# A nanobody against an uncultured bacterium's protein, mutant by mutant

The starting design was a 116-residue nanobody (VHH) set against a small protein encoded by extrachromosomal DNA RGI00343 of an uncultured bacterium.

Target sequence: MQAMLQGKFMEQKSRTSKKTGEVIPLACIYSGGEVVEVVNADLSELEFGTEVSIPVLISSGNYGLYVRAVVDEE

Starting nanobody: EVQLVESGGGLVQAGGSLGLSCSASGLLLRNLNTGWYRQAPGKQREFVARILAVGATSYADTVKGRFTISRDNAKNTVYLQMNSLKPEDTAVYYCSSRKKDGPDYWGQGTLVTVSS

The two are predicted to dock like this:
Amino acid sequence: MQAMLQGKFMEQKSRTSKKTGEVIPLACIYSGGEVVEVVNADLSELEFGTEVSIPVLISSGNYGLYVRAVVDEE
Amino acid sequence: EVQLVESGGGLVQAGGSLGLSCSASGLLLRNLNTGWYRQAPGKQREFVARILAVGATSYADTVKGRFTISRDNAKNTVYLQMNSLKPEDTAVYYCSSRKKDGPDYWGQGTLVTVSS
């Protein structure tokens, strides 16, 4: 499911992919009283508290909702 | 060779609207963070709006609700739609694009004049 997430940028984090060893950026967005981690989003250029609107893909998993940045073709 | 070319500037009455374009060659804007900046005569250049590679957008407080940044990846072009224009929006508008830890690329600018 694709959506637009609106909120305030809180923190840039990262984690390492178990499959590829790749460092995956995570952006923490405060929205609707909760912090949402957006996987594969590098918002480190932004200052803390910057109001942002970001397109996301939302999917269901065994441990709740996954929120990821939209990846274009190519 | 990398080139950013701004277009769409001109003269408009206060309260009017104007759309700017930033077309790129030698770069894929879908992979870069691209922004609009403006400079009025005798003043420092200031941030206006930004669209990140992942599509996240943010705006300067002075333009929120009036200006909209967008990107068309198929046309390799970033746009700035400016509504409810004020004389204080008069400036040369520049497009700038950058990769993380890479060089900044700048266009030559396009003049926007807002008259009362």
């Amino acid at each position: 499911m694709q959506a637009m997430l609106q909120g305030k940028f809180m923190e840039q984090k990262s984690r390492t992919s178990k499959k590829t060893g790749e460092v995956i950026p995570l952006a923490c967005i405060y929205s609707g009283g909760e912090v949402v981690e957006v996987v594969n989003a590098d918002l480190s250029e932004l200052e803390f508290g910057t109001e942002v609107s970001i397109p996301v893909l939302i999917s269901s998993g065994n441990y709740g909702l996954y929120v990821r940045a939209v990846v274009d073709e190519e | 060779e990398v080139q950013l070319v701004e277009s769409g500037g001109g003269l408009v009455q206060a309260g009017g609207s104007l759309g700017l374009s930033c077309s790129a060659s030698g770069l894929l804007l879908r992979n870069l963070n691209t922004g609009w900046y403006r400079q009025a005569p005798g003043k420092q250049r200031e941030f206006v709006a930004r669209i990140l590679a992942v599509g996240a957008t943010s705006y300067a407080d002075t333009v929120k609700g009036r200006f909209t940044i967008s990107r068309d990846n198929a046309k390799n072009t970033v746009y700035l739609q400016m509504n409810s224009l004020k004389p204080e929006d008069t400036a040369v508008y520049y497009c700038s694009s950058r990769k993380k830890d890479g060089p900044d690329y700048w266009g030559q600018g396009t003049l926007v004049t807002v008259s009362s």

Every structure and binding effect described here was computed, and none was measured. Residues are numbered sequentially along each chain, without an antibody numbering scheme.

The nanobody laid its CDR2 loop along a target strand, where T57 made a backbone-to-backbone hydrogen bond with target S53. Nearby, the binder's L52, V54 and A56 covered a hydrophobic patch formed by target L43, L46, I54 and A69. Acidic target loops bordered this patch. Target E45 paired with binder R50 and N33, target D42 with binder K100, target D72 with binder N73, and target E74 with binder R30.

Each mutant was built on the current lead, the best design up to that point, and compared with it. Substitutions always refer to the nanobody.

## 1. L29F + R98K

L29 in CDR1 had no lasting contact with the target, and R98 in CDR3 only grazed target E45. Predicted affinity was essentially unchanged, and the starting design remained the current lead.

F29 also made no stable contact, and K98 brushed E45 as the arginine had. Conservative changes at the margin of the interface probably had little to gain or lose.

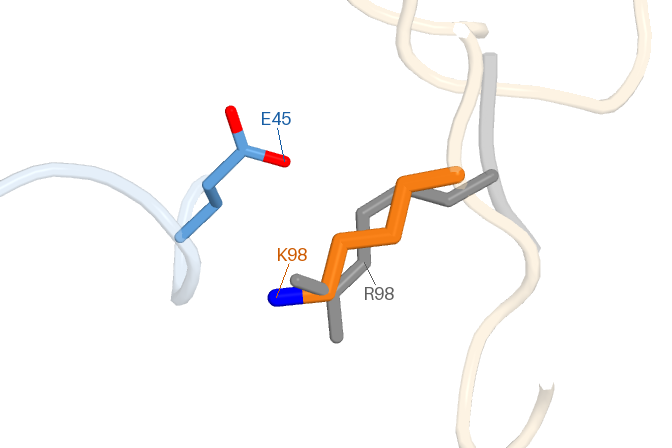
R98K beside target E45, with the old side chain in gray, the new one in orange and target residues in blue. Throughout, dashed lines are the polar contacts of just the one model drawn; the text goes by what most predictions agree on, which may be fewer bonds.

## 2. R50H + T57H + S58T

All three positions lie in CDR2. R50 formed a salt bridge with target E45 and leaned on target L46, T57 held the backbone bond to target S53, and S58 skimmed target L46, T50, E51 and V52. Predicted affinity decreased, and the mutant was set aside.

The model could not place it reliably. Histidine is shorter than arginine and mostly neutral, so it may have failed to sustain the salt bridge, but the three effects could not be separated.

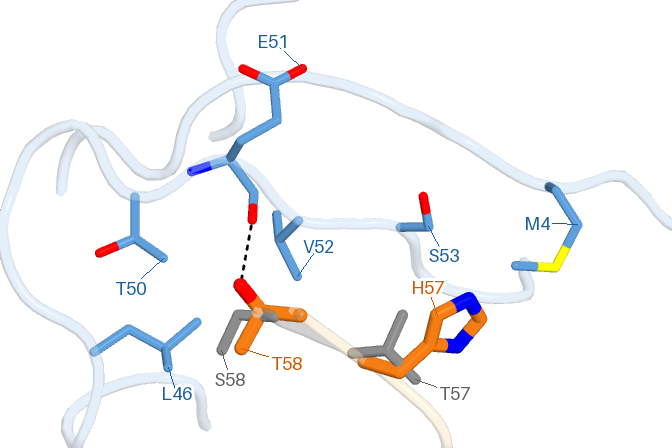
T57H and S58T with target M4, L46 and T50 through S53.

## 3. G55A + S58N

In CDR2, G55 lay lightly against target S53, I54 and P55, while S58 had only glancing contact around target T50. This pair increased predicted affinity and became the current lead.

A55 now rested on target P55 and N58 on target T50, and the unchanged binder V54 gained contact with target A41. Slightly larger side chains may have filled gaps along the strand, though neither substitution could be credited alone.

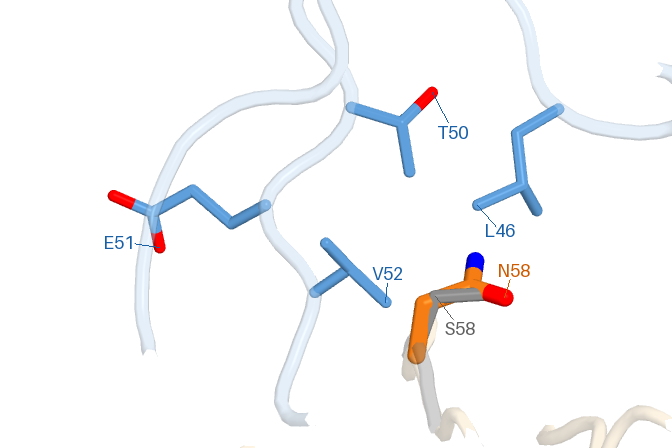
S58N with target L46, T50, E51 and V52.

## 4. T57N

T57 contacted target S53 through its main chain. With asparagine in its place, predicted affinity decreased sharply, so threonine stayed.

No dependable pose emerged. A backbone bond can still depend on the side chain: threonine favors extended strand geometry, whereas asparagine is more at home in turns. That preference may have weakened the pairing.

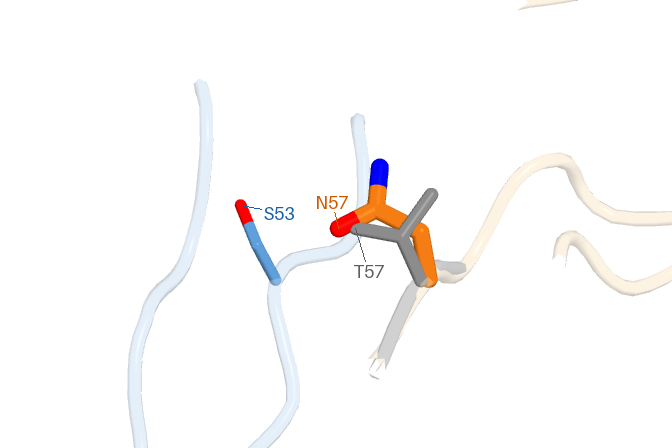
T57N next to target S53.

## 5. V54L + A56T

Both CDR2 residues sat on the hydrophobic patch, V54 against target A41, I54 and A69, and A56 against target L43 and I54. The result was a large decrease in predicted affinity, and the current lead was kept.

The mutant's position on the target was uncertain. Both substitutions added bulk, and threonine also brought a hydroxyl into nonpolar surroundings. Crowding was plausible, but this pair could not show where.

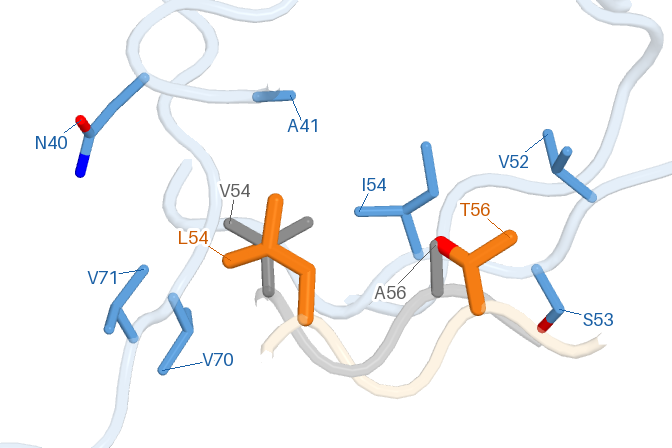
V54L and A56T amid target N40, A41, V52, S53, I54, V70 and V71.

## 6. N33Y + L52V + T57P

N33 in CDR1 lay against target E45 and hydrogen-bonded to it. L52 covered target L43 and L46, and T57 paired with target S53. Predicted affinity decreased steeply, and none of the three was retained.

There was no trustworthy complex to inspect. Proline lacks the backbone NH used in strand pairing, valine has less reach than leucine, and tyrosine is much bulkier than asparagine. Any of these could have contributed.

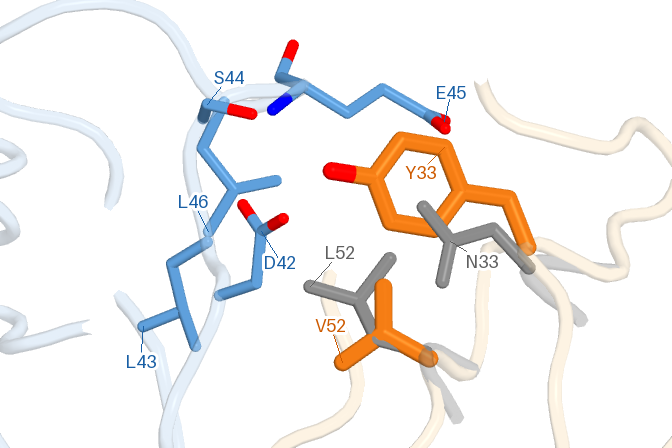
N33Y and L52V, overlaid on the earlier design's pose, near target D42 through L46.

## 7. L52F

Binder L52 sat in CDR2, over target L43 and L46. Phenylalanine here increased predicted affinity, and the mutant took over as the current lead.

F52 kept both leucine contacts and also reached target E45. Target L46 lost its contact with binder R50 but gained one with binder N58. The broad aromatic ring probably covered this nonpolar surface more fully, and because the substitution came alone, the gain could be assigned to it.

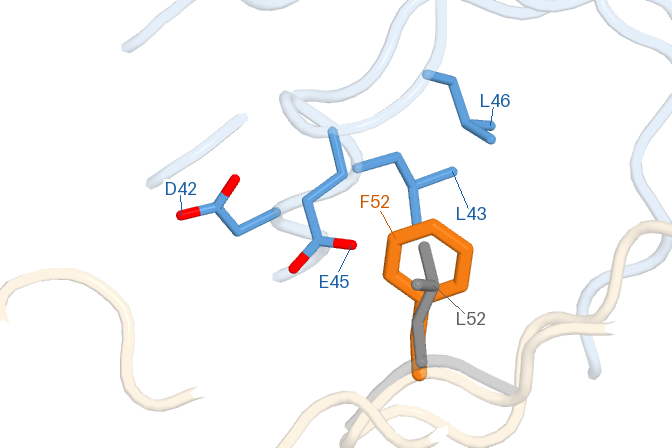
L52F with target D42, L43, E45 and L46.

## 8. A55N + A56Y + K100V

A55 touched target P55, A56 nestled against target L43 and I54, and K100 in CDR3 formed a salt bridge with target D42. Together the substitutions decreased predicted affinity greatly, leaving the current lead in place.

The model found no convincing arrangement. Valine cannot make a salt bridge, and tyrosine probably needed far more room than position 56 offered. The share due to each change remained unknown.

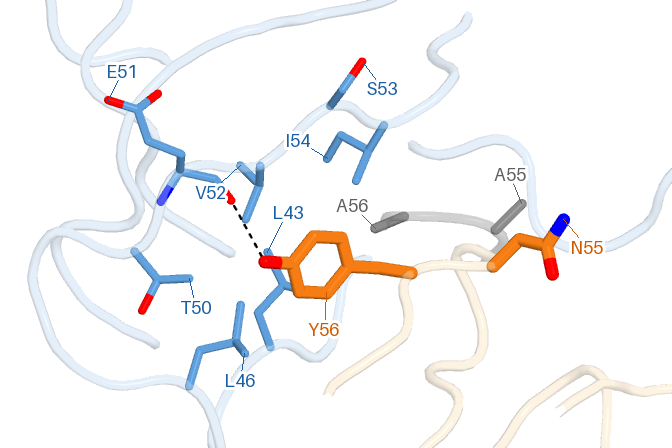
A56Y and A55N with target L43, L46 and T50 through I54.

## 9. F52I + T57L

F52 spanned target L43, E45 and L46, while T57 supplied the backbone bond to target S53. A large decrease in predicted affinity followed, and the mutant was dropped.

Its binding mode could not be settled. Isoleucine, branched close to the backbone, may have been a poor substitute for the flat ring, although the change at 57 confounded that reading.

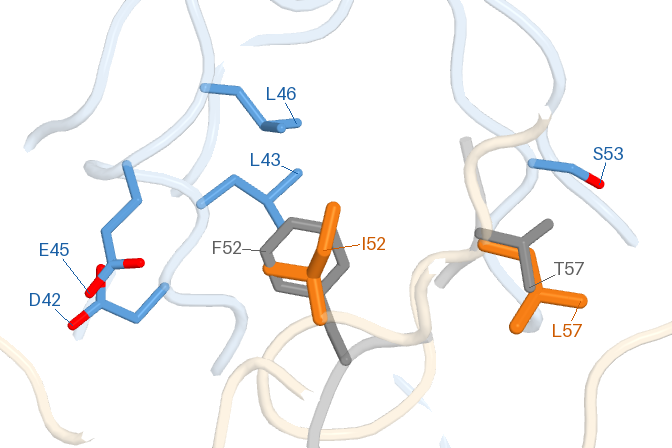
F52I and T57L with target D42, L43, E45, L46 and S53.

## 10. T57L

Here T57, the backbone partner of target S53, was changed to leucine on its own. Predicted affinity decreased, and the current lead stood.

L57 preserved the backbone bond but added no contact. Next door, binder N58 left target T50 and hydrogen-bonded to the backbone of target E51, a shift that may have been a poor trade. The loss was milder than with F52I + T57L, suggesting that removing the ring at 52 had carried its own cost.

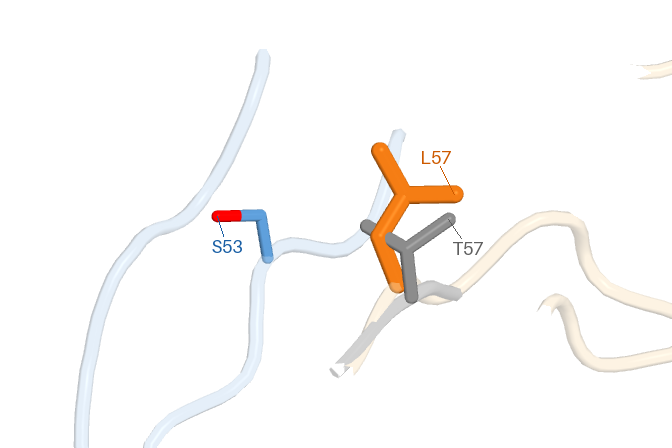
T57L next to target S53.

## 11. N31H + A55G + T57Y

N31 in CDR1 had no persistent target contact. A55 rested on target P55, and T57 was bonded to the backbone of target S53. Predicted affinity increased, making this the current lead, with all three substitutions carried forward.

Y57 kept the backbone bond and laid its side chain against target M4 and S53. H31 had no stable contact either, and the restored G55 only brushed target S53 and P55. Tyrosine was the likeliest contributor, since it suits strands and reached a surface that threonine and leucine had not, but no mutant isolated it.

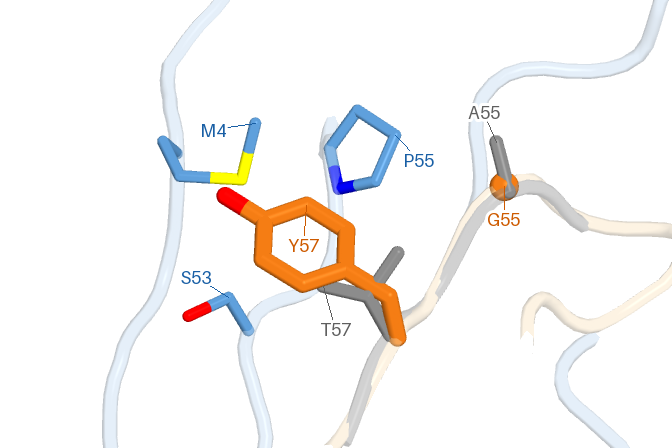
T57Y and A55G with target M4, S53 and P55.

## 12. N33D + G55W + Y57H

N33 hydrogen-bonded to target E45, G55 grazed target S53 and P55, and Y57 engaged target M4 and S53. This combination decreased predicted affinity by a wide margin and was discarded.

No pose was credible enough to interpret. Aspartate would put a negative charge beside E45, tryptophan might crowd the CDR2 turn, and histidine offers less nonpolar surface than tyrosine. All were possible causes.

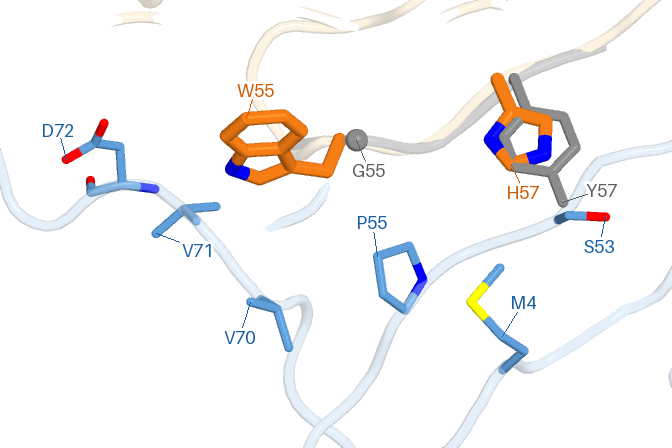
Y57H and G55W with target M4, S53, P55 and V70 through D72.

## 13. V54Q

In the current lead, binder V54 lay against target A41 and A69. Glutamine brought a decrease in predicted affinity, so valine was retained.

Q54 touched the same alanines, and the contacts alone therefore did not explain the loss. One possibility is that its amide gave up water without finding a hydrogen-bond partner among their methyl groups.

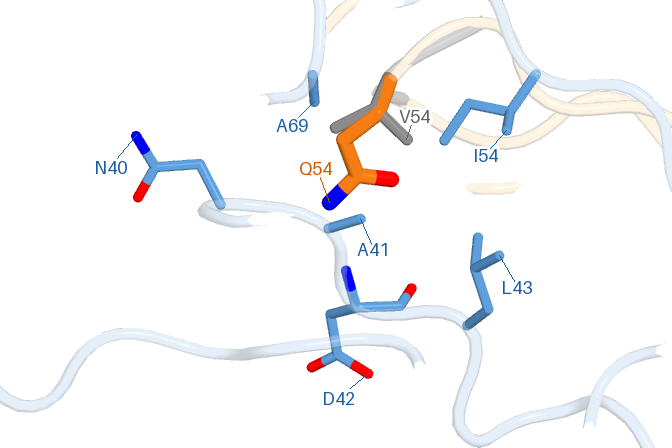
V54Q with target N40 through L43, I54 and A69.

## 14. R50M + F52G

R50 made the salt bridge to target E45, and F52 covered target L43, E45 and L46. Predicted affinity decreased drastically, and both original residues stayed.

The model could not seat this mutant with any certainty. Methionine removed the charge and glycine removed the ring, so the E45 region probably lost electrostatic and hydrophobic support together.

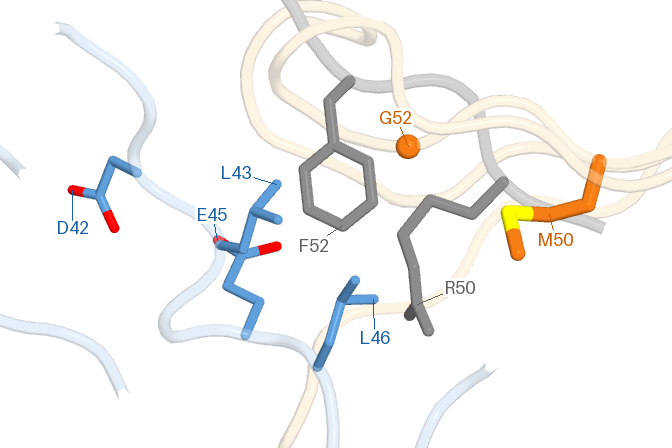
F52G and R50M with target D42, L43, E45 and L46.

## 15. N58H

N58 in CDR2 sat against target L46 and T50. Histidine left predicted affinity about level, and the current lead kept its asparagine.

H58 made the same contacts, although a salt bridge that the current lead had between framework K64 and target E51 disappeared. Position 58 seemed to accept either medium-sized polar residue, and that bridge may have contributed little.

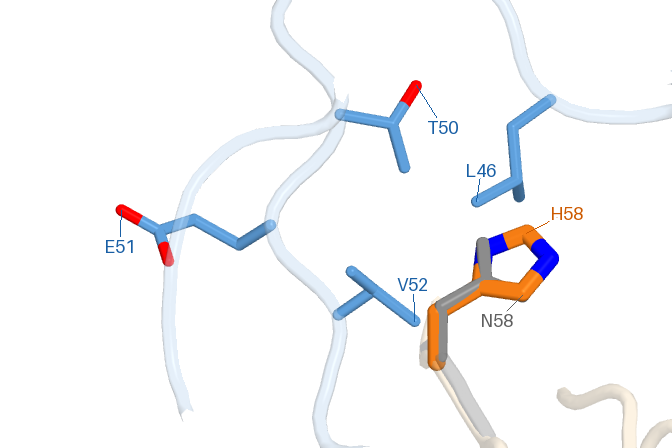
N58H with target L46, T50, E51 and V52.

## 16. N33G + R98W

Both positions faced target E45: N33 touched it and hydrogen-bonded to it, while R98 made only passing contact. Predicted affinity showed a large decrease, and the mutant was not kept.

G33 lost contact with the target. W98 took over, lying against E45 and hydrogen-bonding to it, and binder K100 gained a hydrogen bond to target S44. However, E45 lost both its salt bridge with binder R50 and its contact with binder F52. The new interactions apparently could not make up for the network they replaced.

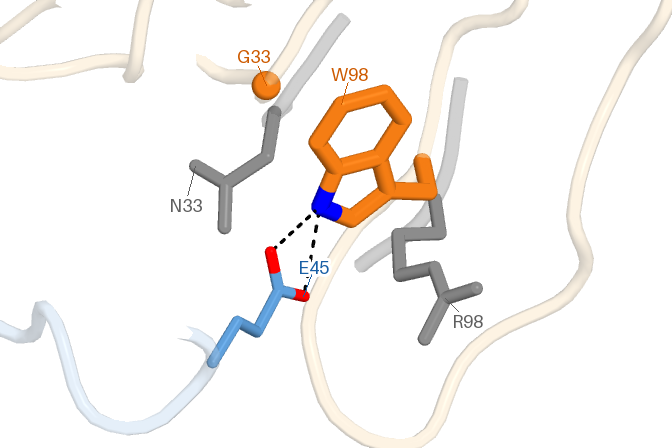
R98W and N33G around target E45.

## 17. A56T

The methyl group of A56 fitted against target L43 and I54. Threonine alone decreased predicted affinity severely, and alanine stayed.

The mutant had no well-defined pose. The space was probably too tight or too nonpolar for threonine, consistent with the losses in both other mutants that enlarged this residue. A56T may thus have been enough to account for the V54L + A56T result, leaving V54L unresolved.

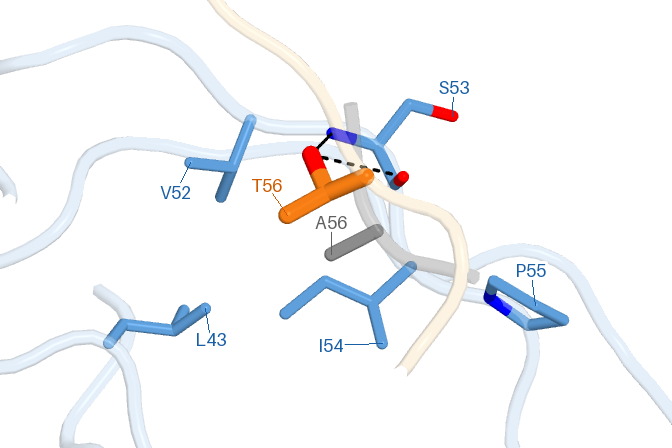
A56T with target L43 and V52 through P55.

## The final design and what this target favors

The best design overall was mutant 11, which differed from the start by N31H + L52F + T57Y + S58N, with position 55 back at glycine. Its predicted affinity was far higher than the starting design's, and its interface was modelled with confidence.

Final nanobody: EVQLVESGGGLVQAGGSLGLSCSASGLLLRHLNTGWYRQAPGKQREFVARIFAVGAYNYADTVKGRFTISRDNAKNTVYLQMNSLKPEDTAVYYCSSRKKDGPDYWGQGTLVTVSS

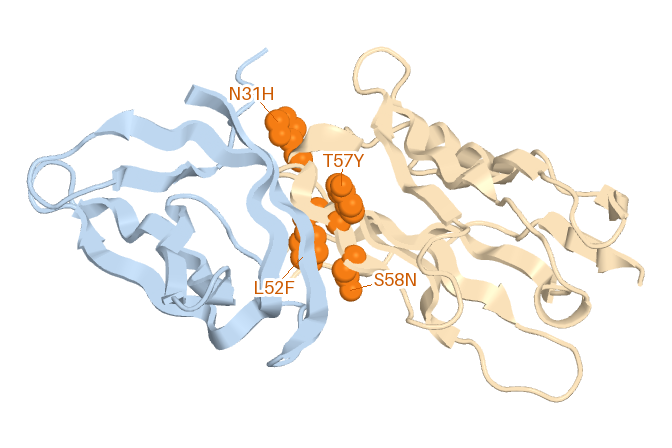
The whole final complex, with the target in pale blue, the nanobody in pale orange and side chains that differ from the start as orange spheres.

The predictions favored a CDR2 that paired with the target strand at S53 and fitted the adjoining hydrophobic patch closely. That meant phenylalanine at binder position 52 over target L43 and L46, compact nonpolar valine at 54 against target A41 and A69, and alanine at 56 against target L43 and I54. The best design had tyrosine at 57, reaching target M4 while keeping the backbone bond. Glycine and alanine both appeared in leads at 55, and asparagine or histidine served at 58.

Around the patch, the favored designs met the target's acidic residues with positive charges and hydrogen-bond donors. Binder R50 and N33 held target E45, binder K100 paired with target D42, and binder R30 and N73 ended up on target D72. Every mutant that changed 33, 50 or 100 lost predicted affinity, though each also carried other substitutions.

The clearest things to avoid, each tested alone, were threonine at 56, glutamine at 54, and asparagine or leucine at 57. Combined mutants also argued against shrinking residue 52 or disturbing the network around target E45.